# Recognition of an acylphosphatase by a nanobody

The target was an acylphosphatase from Alphaproteobacteria: MTHTLHLVIHGRVQGVGYRAWCADEAVSRGLSGFVRNRREGTVEAVISGPSEAVAAMLEACRSGPAHAHVERIEEALAEAPPAGTGFRVAATV

The starting binder was this nanobody, numbered sequentially along its chain: QVQLVESGGGLVQAGGSLRLSCAASGFTLSSYSMAWYRQAPGKEREWVAAIIRYNGSTKYADSVKGRFTISRDNAKNTVYLQMNSLKPEDTAVYYCYVLSYDNYWGQGTQVTVSA

Predicted starting complex, target first:
Amino acid sequence: MTHTLHLVIHGRVQGVGYRAWCADEAVSRGLSGFVRNRREGTVEAVISGPSEAVAAMLEACRSGPAHAHVERIEEALAEAPPAGTGFRVAATV
Amino acid sequence: QVQLVESGGGLVQAGGSLRLSCAASGFTLSSYSMAWYRQAPGKEREWVAAIIRYNGSTKYADSVKGRFTISRDNAKNTVYLQMNSLKPEDTAVYYCYVLSYDNYWGQGTQVTVSA
């Protein structure tokens, strides 16, 4: 059963290896989607896959890589899964 | 330029083994996580296995655990997928994928497992 979450991750999350860590973690769990920085200082991610893997990925995102400090994550169910397969680091917006 | 070239596919009887290779050029293999995907006719491409750059950790889809092993040889800049105890359900085109290069997929190598 496929579950898709849209995440906006707040805190000290840019410039600390968050995107690379997120992509590695998502690939290791077989998740599709993307991660990117946003100009206002957040990290945005879409994660899609089996519901248990998505839930585990969300929990991992609350910690992030060792140098990150995650203050909160805004999460929403996405109605459509991302186009294509695999997981990507997308351009900053 | 990043290039990924898969090889090692073929026709094999159920219960048999194949080793797939994915030779990478245009980047250093150990700098990136890599994965194998497969696509059976009429189905969506599905994740099979991954190897993570920073610790060599490996992960597998449930359907292949215990039968498939992903590995890499940094000196040859190559990732491998050892496929044992093959089943007809494993029939697919197998693709390798580099995580940090969106849209970098190989051409694929066909694996056909006959009953």
């Amino acid at each position: 059963m496929t579950h898709t979450l849209h995440l906006v991750i707040h805190g000290r999350v840019q410039g600390v290896g968050y995107r690379a860590w997120c992509a590695d973690e998502a690939v290791s769990r077989g998740l599709s989607g993307f991660v990117r920085n946003r100009r206002e200082g957040t990290v945005e991610a879409v994660i899609s896959g089996p519901s248990e893997a998505v839930a585990a990925m969300l929990e991992a995102c609350r910690s992030g890589p060792a140098h990150a400090h995650v203050e909160r994550i805004e999460e929403a169910l996405a109605e459509a899964p991302p186009a294509g397969t695999g997981f990507r680091v997308a351009a900053t917006v | 330029q990043v290039q990924l070239v898969e090889s090692g596919g073929g026709l094999v009887q159920a219960g048999g083994s194949l080793r797939l290779s994915c030779a990478a050029s245009g980047f250093t293999l150990s700098s990136y996580s890599m994965a194998w995907y497969r696509q059976a006719p009429g189905k969506e491409r599905e994740w099979v296995a991954a190897i993570i750059r920073y610790n060599g950790s490996t992960k597998y889809a449930d359907s292949v655990k215990g039968r498939f092993t992903i590995s890499r040889d940094n000196a040859k800049n190559t990732v491998y997928l050892q496929m044992n105890s093959l089943k007809p359900e494993d029939t697919a085109v197998y693709y390798c994928y580099v995580l940090s290069y969106d849209n970098y997929w190989g051409q694929g190598t066909q694996v056909t497992v006959s009953a």

None of these binders was made or assayed; all structures and effects on binding are predictions.

## Round 1: threonine in place of Leu99

Leu99, in the binder's CDR3, lay against Ala23, Asp24 and Val27 of a target helix. With threonine there, predicted affinity was higher, and the variant became the running best. Thr99 still touched Val27 and added a hydrogen bond to the backbone of target Phe87, which probably outweighed the lost packing.

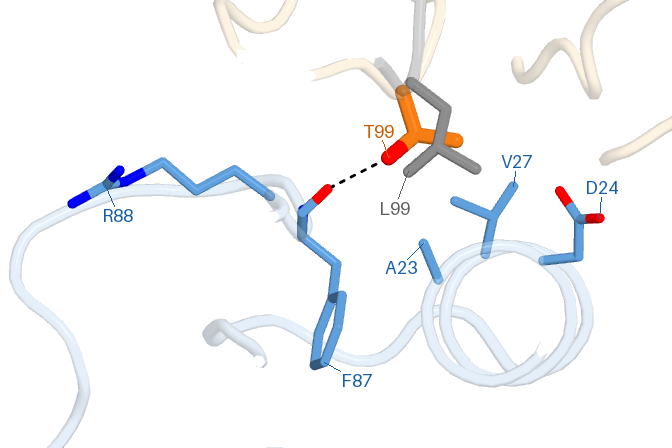
Threonine (orange) in place of Leu99 (gray), with target Ala23, Asp24, Val27, Phe87 and Arg88 in blue. Dashes in these pictures mark polar contacts in a single prediction; only those that persist from model to model count as bonds in the text.

## Round 2: valine in place of Ser33

Ser33 in CDR1 formed a hydrogen bond with target Asp24. Valine came out behind the running best in the prediction and was dropped. It touched target Asp24 and Val27, but nonpolar contact was apparently a poor exchange for a hydroxyl beside a carboxylate.

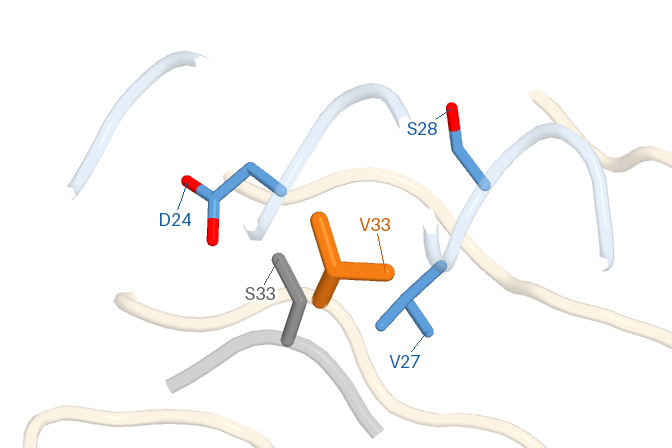
Valine in place of Ser33, with target Asp24, Val27 and Ser28.

## Round 3: phenylalanine in place of Ile52

Ile52 in CDR2 rested against target Ser28. Phenylalanine was expected to reduce affinity sharply and was not kept. The complex could not be modelled reliably, perhaps because the ring was too bulky to fit against the helix.

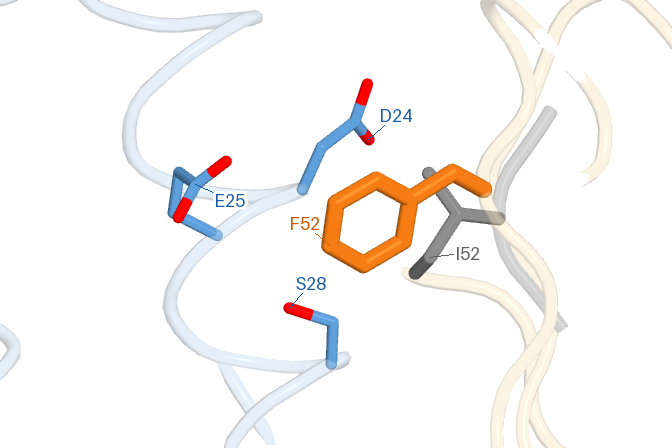
Phenylalanine in place of Ile52, with target Asp24, Glu25 and Ser28.

## Round 4: tyrosine in place of Ser33

Tyrosine replaced the CDR1 serine that bonded to target Asp24. Predicted affinity was far lower, so serine stayed. No dependable binding arrangement emerged. Tyrosine carries its hydroxyl beyond a large ring, probably too far out to stand in for serine's.

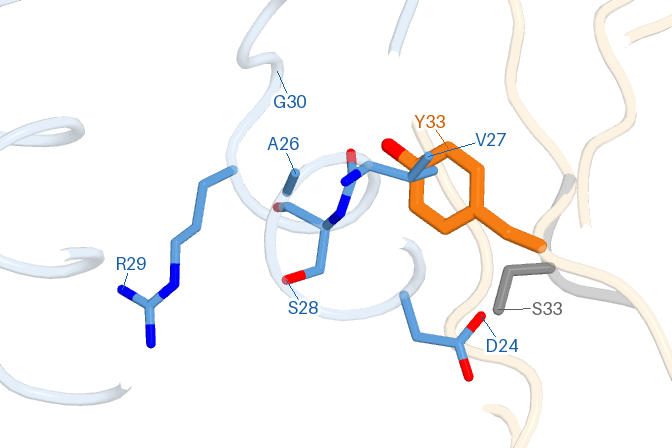
Tyrosine in place of Ser33, laid onto the earlier design's pose, with target Asp24, Val27, Ser28 and their neighbors.

## Round 5: lysine in place of Arg53

Arg53 in CDR2 made a salt bridge with target Asp24. Lysine came out far behind in the prediction and was discarded. It still touched Asp24, but the bridge was gone. Positive charge alone seemed insufficient, suggesting a need for the reach and flat hydrogen-bonding edge of arginine's guanidinium group.

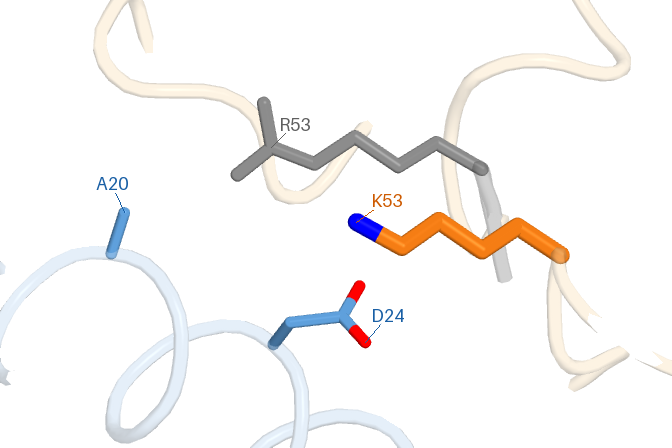
Lysine in place of Arg53, with target Ala20 and Asp24.

## Round 6: arginine in place of Lys59

Lys59 in CDR2 leaned on target Ser28. Arginine was expected to enhance affinity and joined Thr99 in the running best. Arg59 formed a hydrogen bond with Ser28 and lay against both it and target Arg29, while binder Ser33 gained packing against target Asp24. These gains probably more than offset the closeness of Arg29's positive charge.

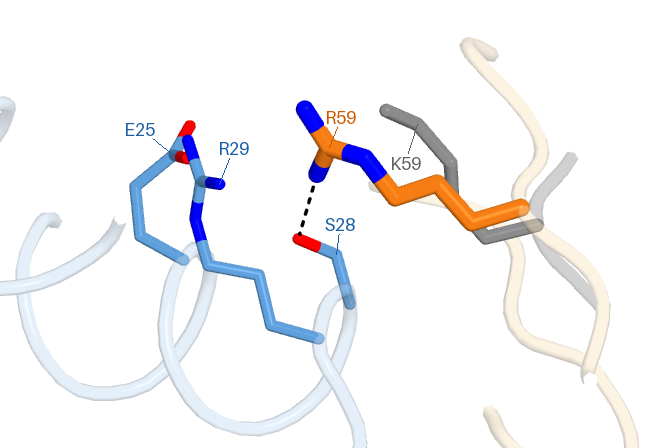
Arginine in place of Lys59, with target Glu25, Ser28 and Arg29.

## Round 7: asparagine in place of Ser33

Binder Ser33 now both touched and bonded to target Asp24. With asparagine, predicted affinity was much lower, and the edit was set aside. The binder's placement became uncertain. An amide can donate hydrogen bonds, but this longer side chain may not have fitted the space.

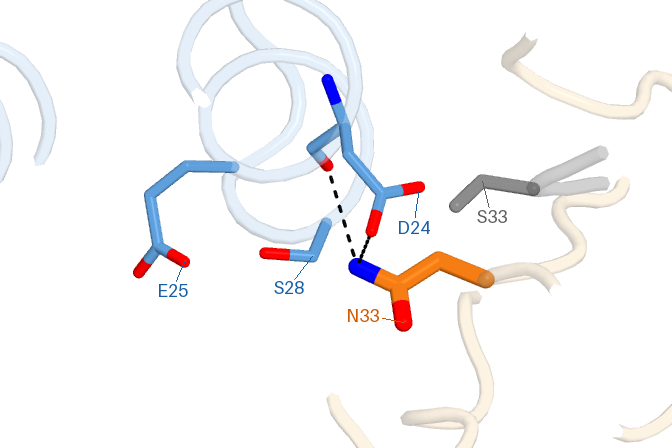
Asparagine in place of Ser33, with target Asp24, Glu25 and Ser28.

## Round 8: serine in place of Ile52

This edit shortened the CDR2 side chain that met target Ser28. It came out behind in the prediction, and isoleucine remained. Ser52 made no lasting contact, and binder Arg59 lost its packing against Ser28 while gaining a hydrogen bond to that residue's backbone. Taken with the phenylalanine result, this suggested a site suited to a medium-sized nonpolar group.

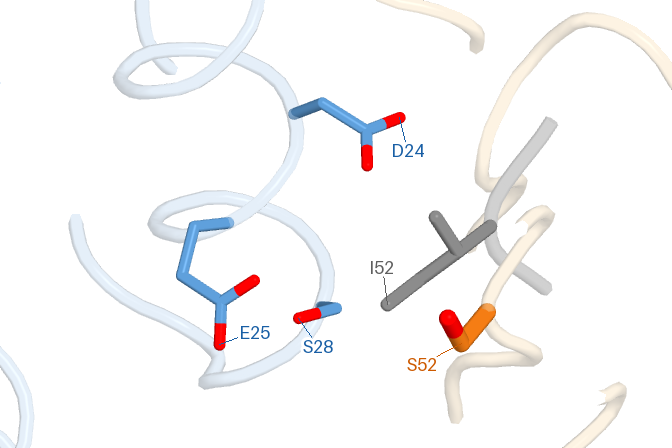
Serine in place of Ile52, with target Asp24, Glu25 and Ser28.

## Round 9: serine in place of Tyr54

Tyr54 in CDR2 only grazed target Asp24. Serine was expected to reduce affinity and was not adopted. It had no consistent contact with the target, though losing so faint a touch hardly explained the result.

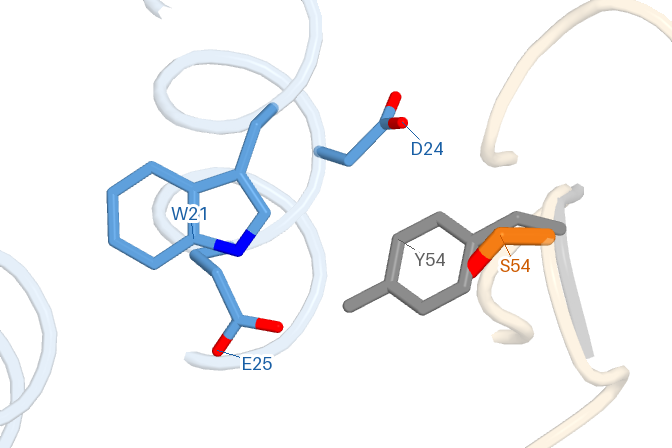
Serine in place of Tyr54, with target Trp21, Asp24 and Glu25.

## Round 10: leucine in place of Tyr101

Tyr101 in CDR3 sat against Val89 on a target strand. Predicted affinity was lower with leucine, so tyrosine was retained. Leu101 did not hold the contact, probably because it lacked the reach and broad face of the ring.

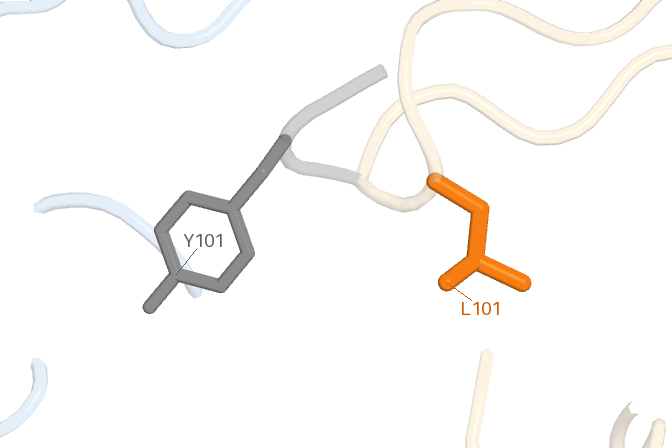
Leucine in place of Tyr101, with the old binder laid onto the new pose and no target residue near enough to draw.

## Round 11: leucine in place of Thr58

Thr58 in CDR2 had no regular partner on the target. The leucine variant came out behind in the prediction and was dropped. Leucine found no partner either, so the contacts left this outcome unexplained.

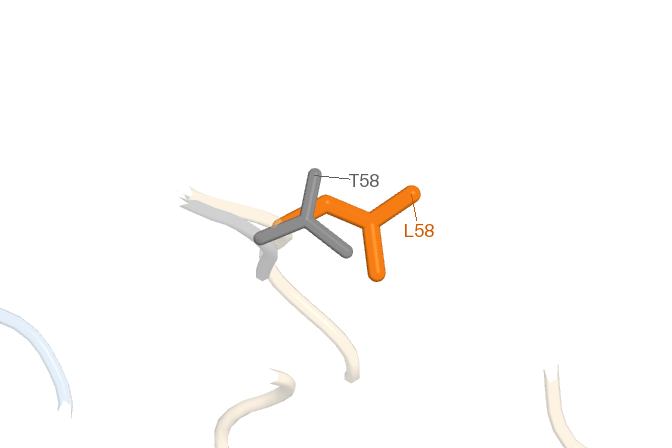
Leucine in place of Thr58, with no target residue close enough to show.

## Round 12: lysine in place of Tyr54

Lysine put a positive charge where binder Tyr54 had brushed target Asp24. Predicted affinity was lower, and the running best stood. Lys54 formed no stable contact, even with the nearby acidic residues. As serine had also fallen behind, the ring may have contributed something the contacts did not reveal.

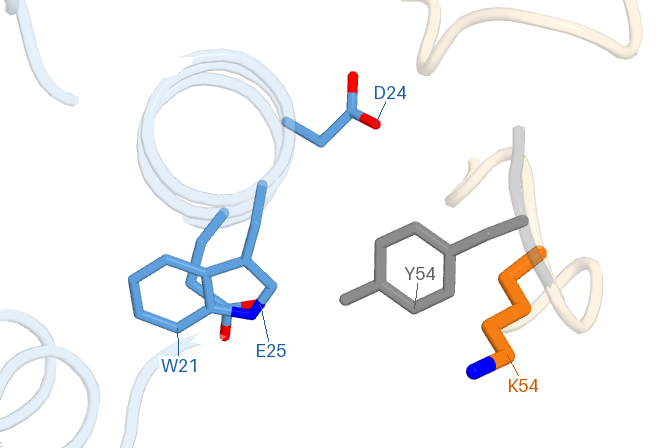
Lysine in place of Tyr54, with target Trp21, Asp24 and Glu25.

## Round 13: aspartate in place of Ser33

The binder hydroxyl that bonded to target Asp24 was exchanged for a carboxylate. This was expected to reduce affinity greatly and was not carried forward. The model gave no trustworthy complex. Aspartate probably both removed a hydrogen-bond donor and repelled Asp24.

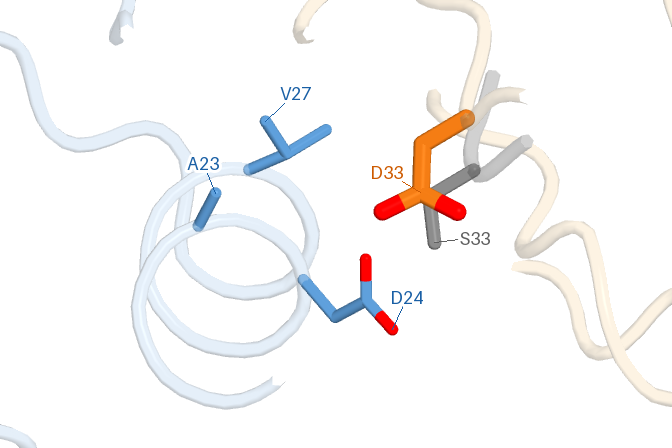
Aspartate in place of Ser33, with target Ala23, Asp24 and Val27.

## Round 14: serine in place of Tyr97

Tyr97 in CDR3 touched target Gly86 and hydrogen-bonded to the backbone of Phe87. The prediction put serine far behind, and tyrosine stayed. Ser97 no longer engaged the target; binder Thr99 also lost its bond to Phe87, and binder Ser33 its packing against Asp24. The long aromatic side chain thus appeared to steady the interface beyond its own contacts.

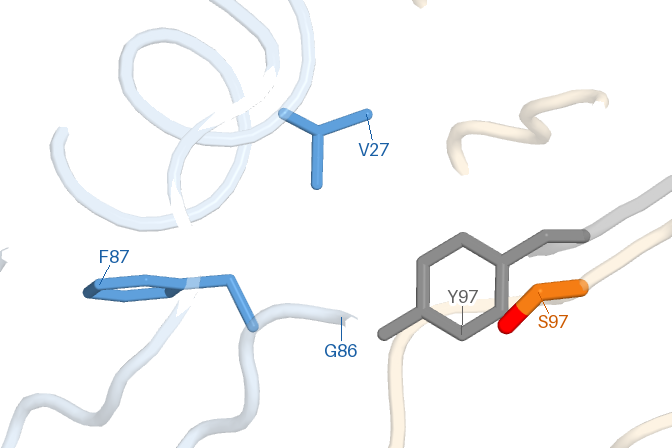
Serine in place of Tyr97, with target Val27, Gly86 and Phe87.

## Round 15: glycine in place of Ser100

Ser100 in CDR3 made only glancing contact with target Arg88 and Val89. Glycine came out ahead in the prediction and entered the running best. Its backbone formed a hydrogen bond with that of Val89, and binder Tyr101 gained packing against target Arg19. Glycine's small size and conformational freedom probably let the loop settle against the strand.

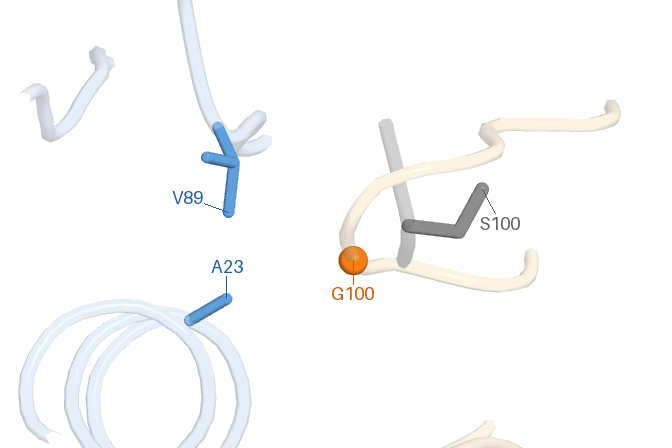
Glycine in place of Ser100, with target Ala23 and Val89.

## Round 16: glutamate in place of Tyr101

Binder Tyr101 now lay against target Arg19 and Val89 and hydrogen-bonded to Arg19. Glutamate gave a lower predicted affinity and was discarded. It merely skimmed Val89 and made no salt bridge with Arg19, although binder Tyr54 gained a hydrogen bond to target Glu25. As with leucine, loss of the ring's contacts was the likely cost.

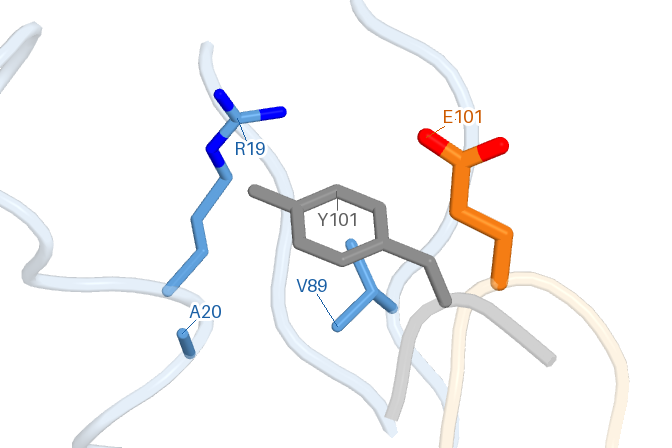
Glutamate in place of Tyr101, with target Arg19, Ala20 and Val89.

## Round 17: threonine in place of Ser33

Threonine added a methyl group to the CDR1 partner of target Asp24. Predicted affinity was essentially unchanged, and the running best kept serine. Thr33 preserved the hydrogen bond and touched both Asp24 and target Val27. Since similarly shaped valine had fallen behind, a hydroxyl close to the backbone seemed to be what mattered.

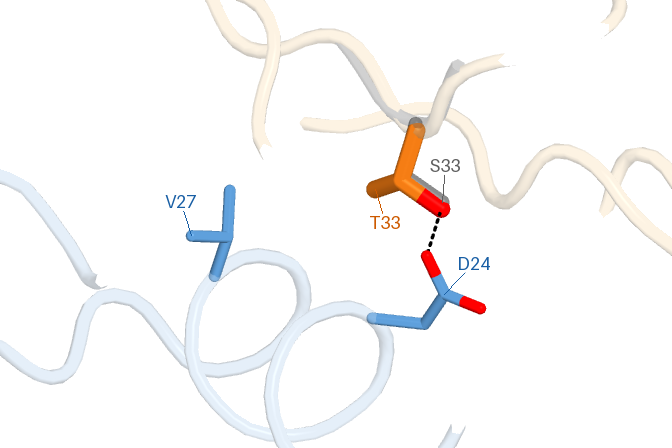
Threonine in place of Ser33, with target Asp24 and Val27.

## Round 18: arginine in place of Tyr32

Tyr32 in CDR1 made no persistent contact with the target. Arginine came out about level in the prediction and was not taken up. It too stayed out of the interface, which probably explained the tolerance. Binder Tyr37 lost its contact with target Thr85 at no evident cost.

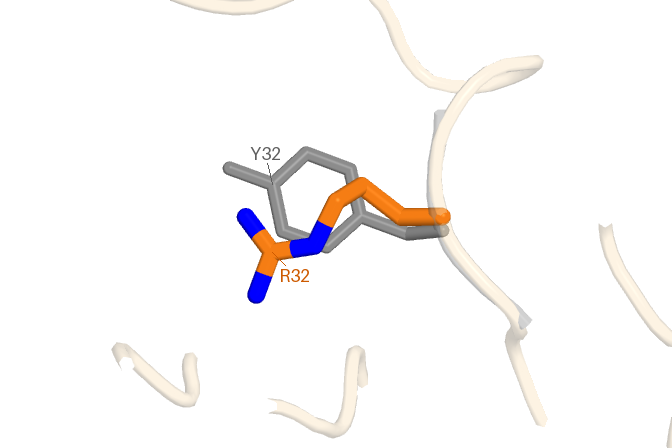
Arginine in place of Tyr32, with no target residue near enough to appear.

## Round 19: glutamate in place of Thr99

Thr99 in CDR3 touched target Ala23 and Val27 and bonded to the Phe87 backbone. Glutamate was expected to reduce affinity substantially, so threonine remained. Glu99 still met Val27 but brought its negative charge near target Asp24. Binder Gly100 lost its bond to Val89, and binder Tyr101 and Asn103 lost their packing against Arg19 and Arg88, respectively. Repulsion and added length probably dislodged this part of CDR3.

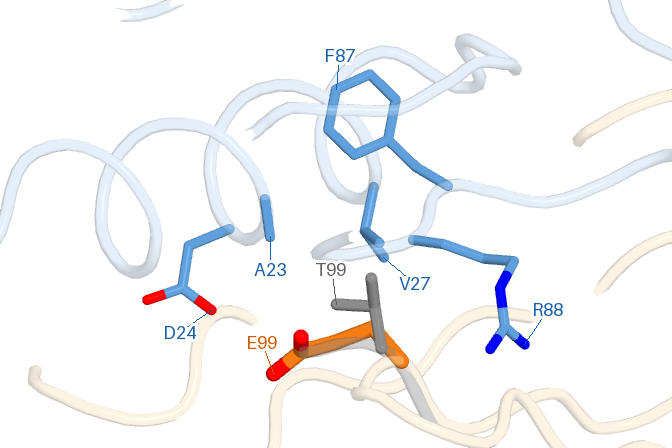
Glutamate in place of Thr99, with target Ala23, Asp24, Val27, Phe87 and Arg88.

## The design with Arg59, Thr99 and Gly100

The best design overall carried arginine in place of Lys59, threonine in place of Leu99 and glycine in place of Ser100: QVQLVESGGGLVQAGGSLRLSCAASGFTLSSYSMAWYRQAPGKEREWVAAIIRYNGSTRYADSVKGRFTISRDNAKNTVYLQMNSLKPEDTAVYYCYVTGYDNYWGQGTQVTVSA

It came out far ahead of the starting nanobody in the prediction, and its interface was modelled with confidence. In that model, Arg59 also formed a salt bridge with target Glu25.

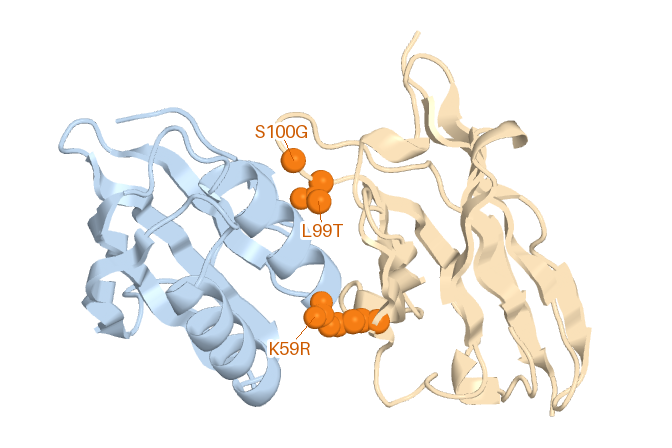
The whole final complex, with the target pale blue, the binder pale orange and side chains that differ from the start as orange spheres.

## What the target wanted from a binder

Along the target helix, the predictions favored serine or threonine at binder position 33 and arginine at 53, both directed at Asp24. Around target Ser28, they favored medium-sized, nonpolar isoleucine at 52 and hydrogen-bonding arginine at 59. Framework Trp47 bonded to the backbone of target Val27, but was never varied.

Along the target strand, the predictions favored hydrogen bonds to the backbone: tyrosine at 97 and threonine at 99 for Phe87, and glycine at 100 for Val89. Tyrosine was also preferred at 101, where it spanned target Arg19 and Val89. For less clear reasons, binder Tyr54 and Thr58 fared better than their replacements.

The predictions disfavored acidic side chains near target Asp24, large rings at binder positions 33 and 52, lysine at 53, and edits that gave up the hydroxyl at 33 or the reach of residues 52, 97 and 101.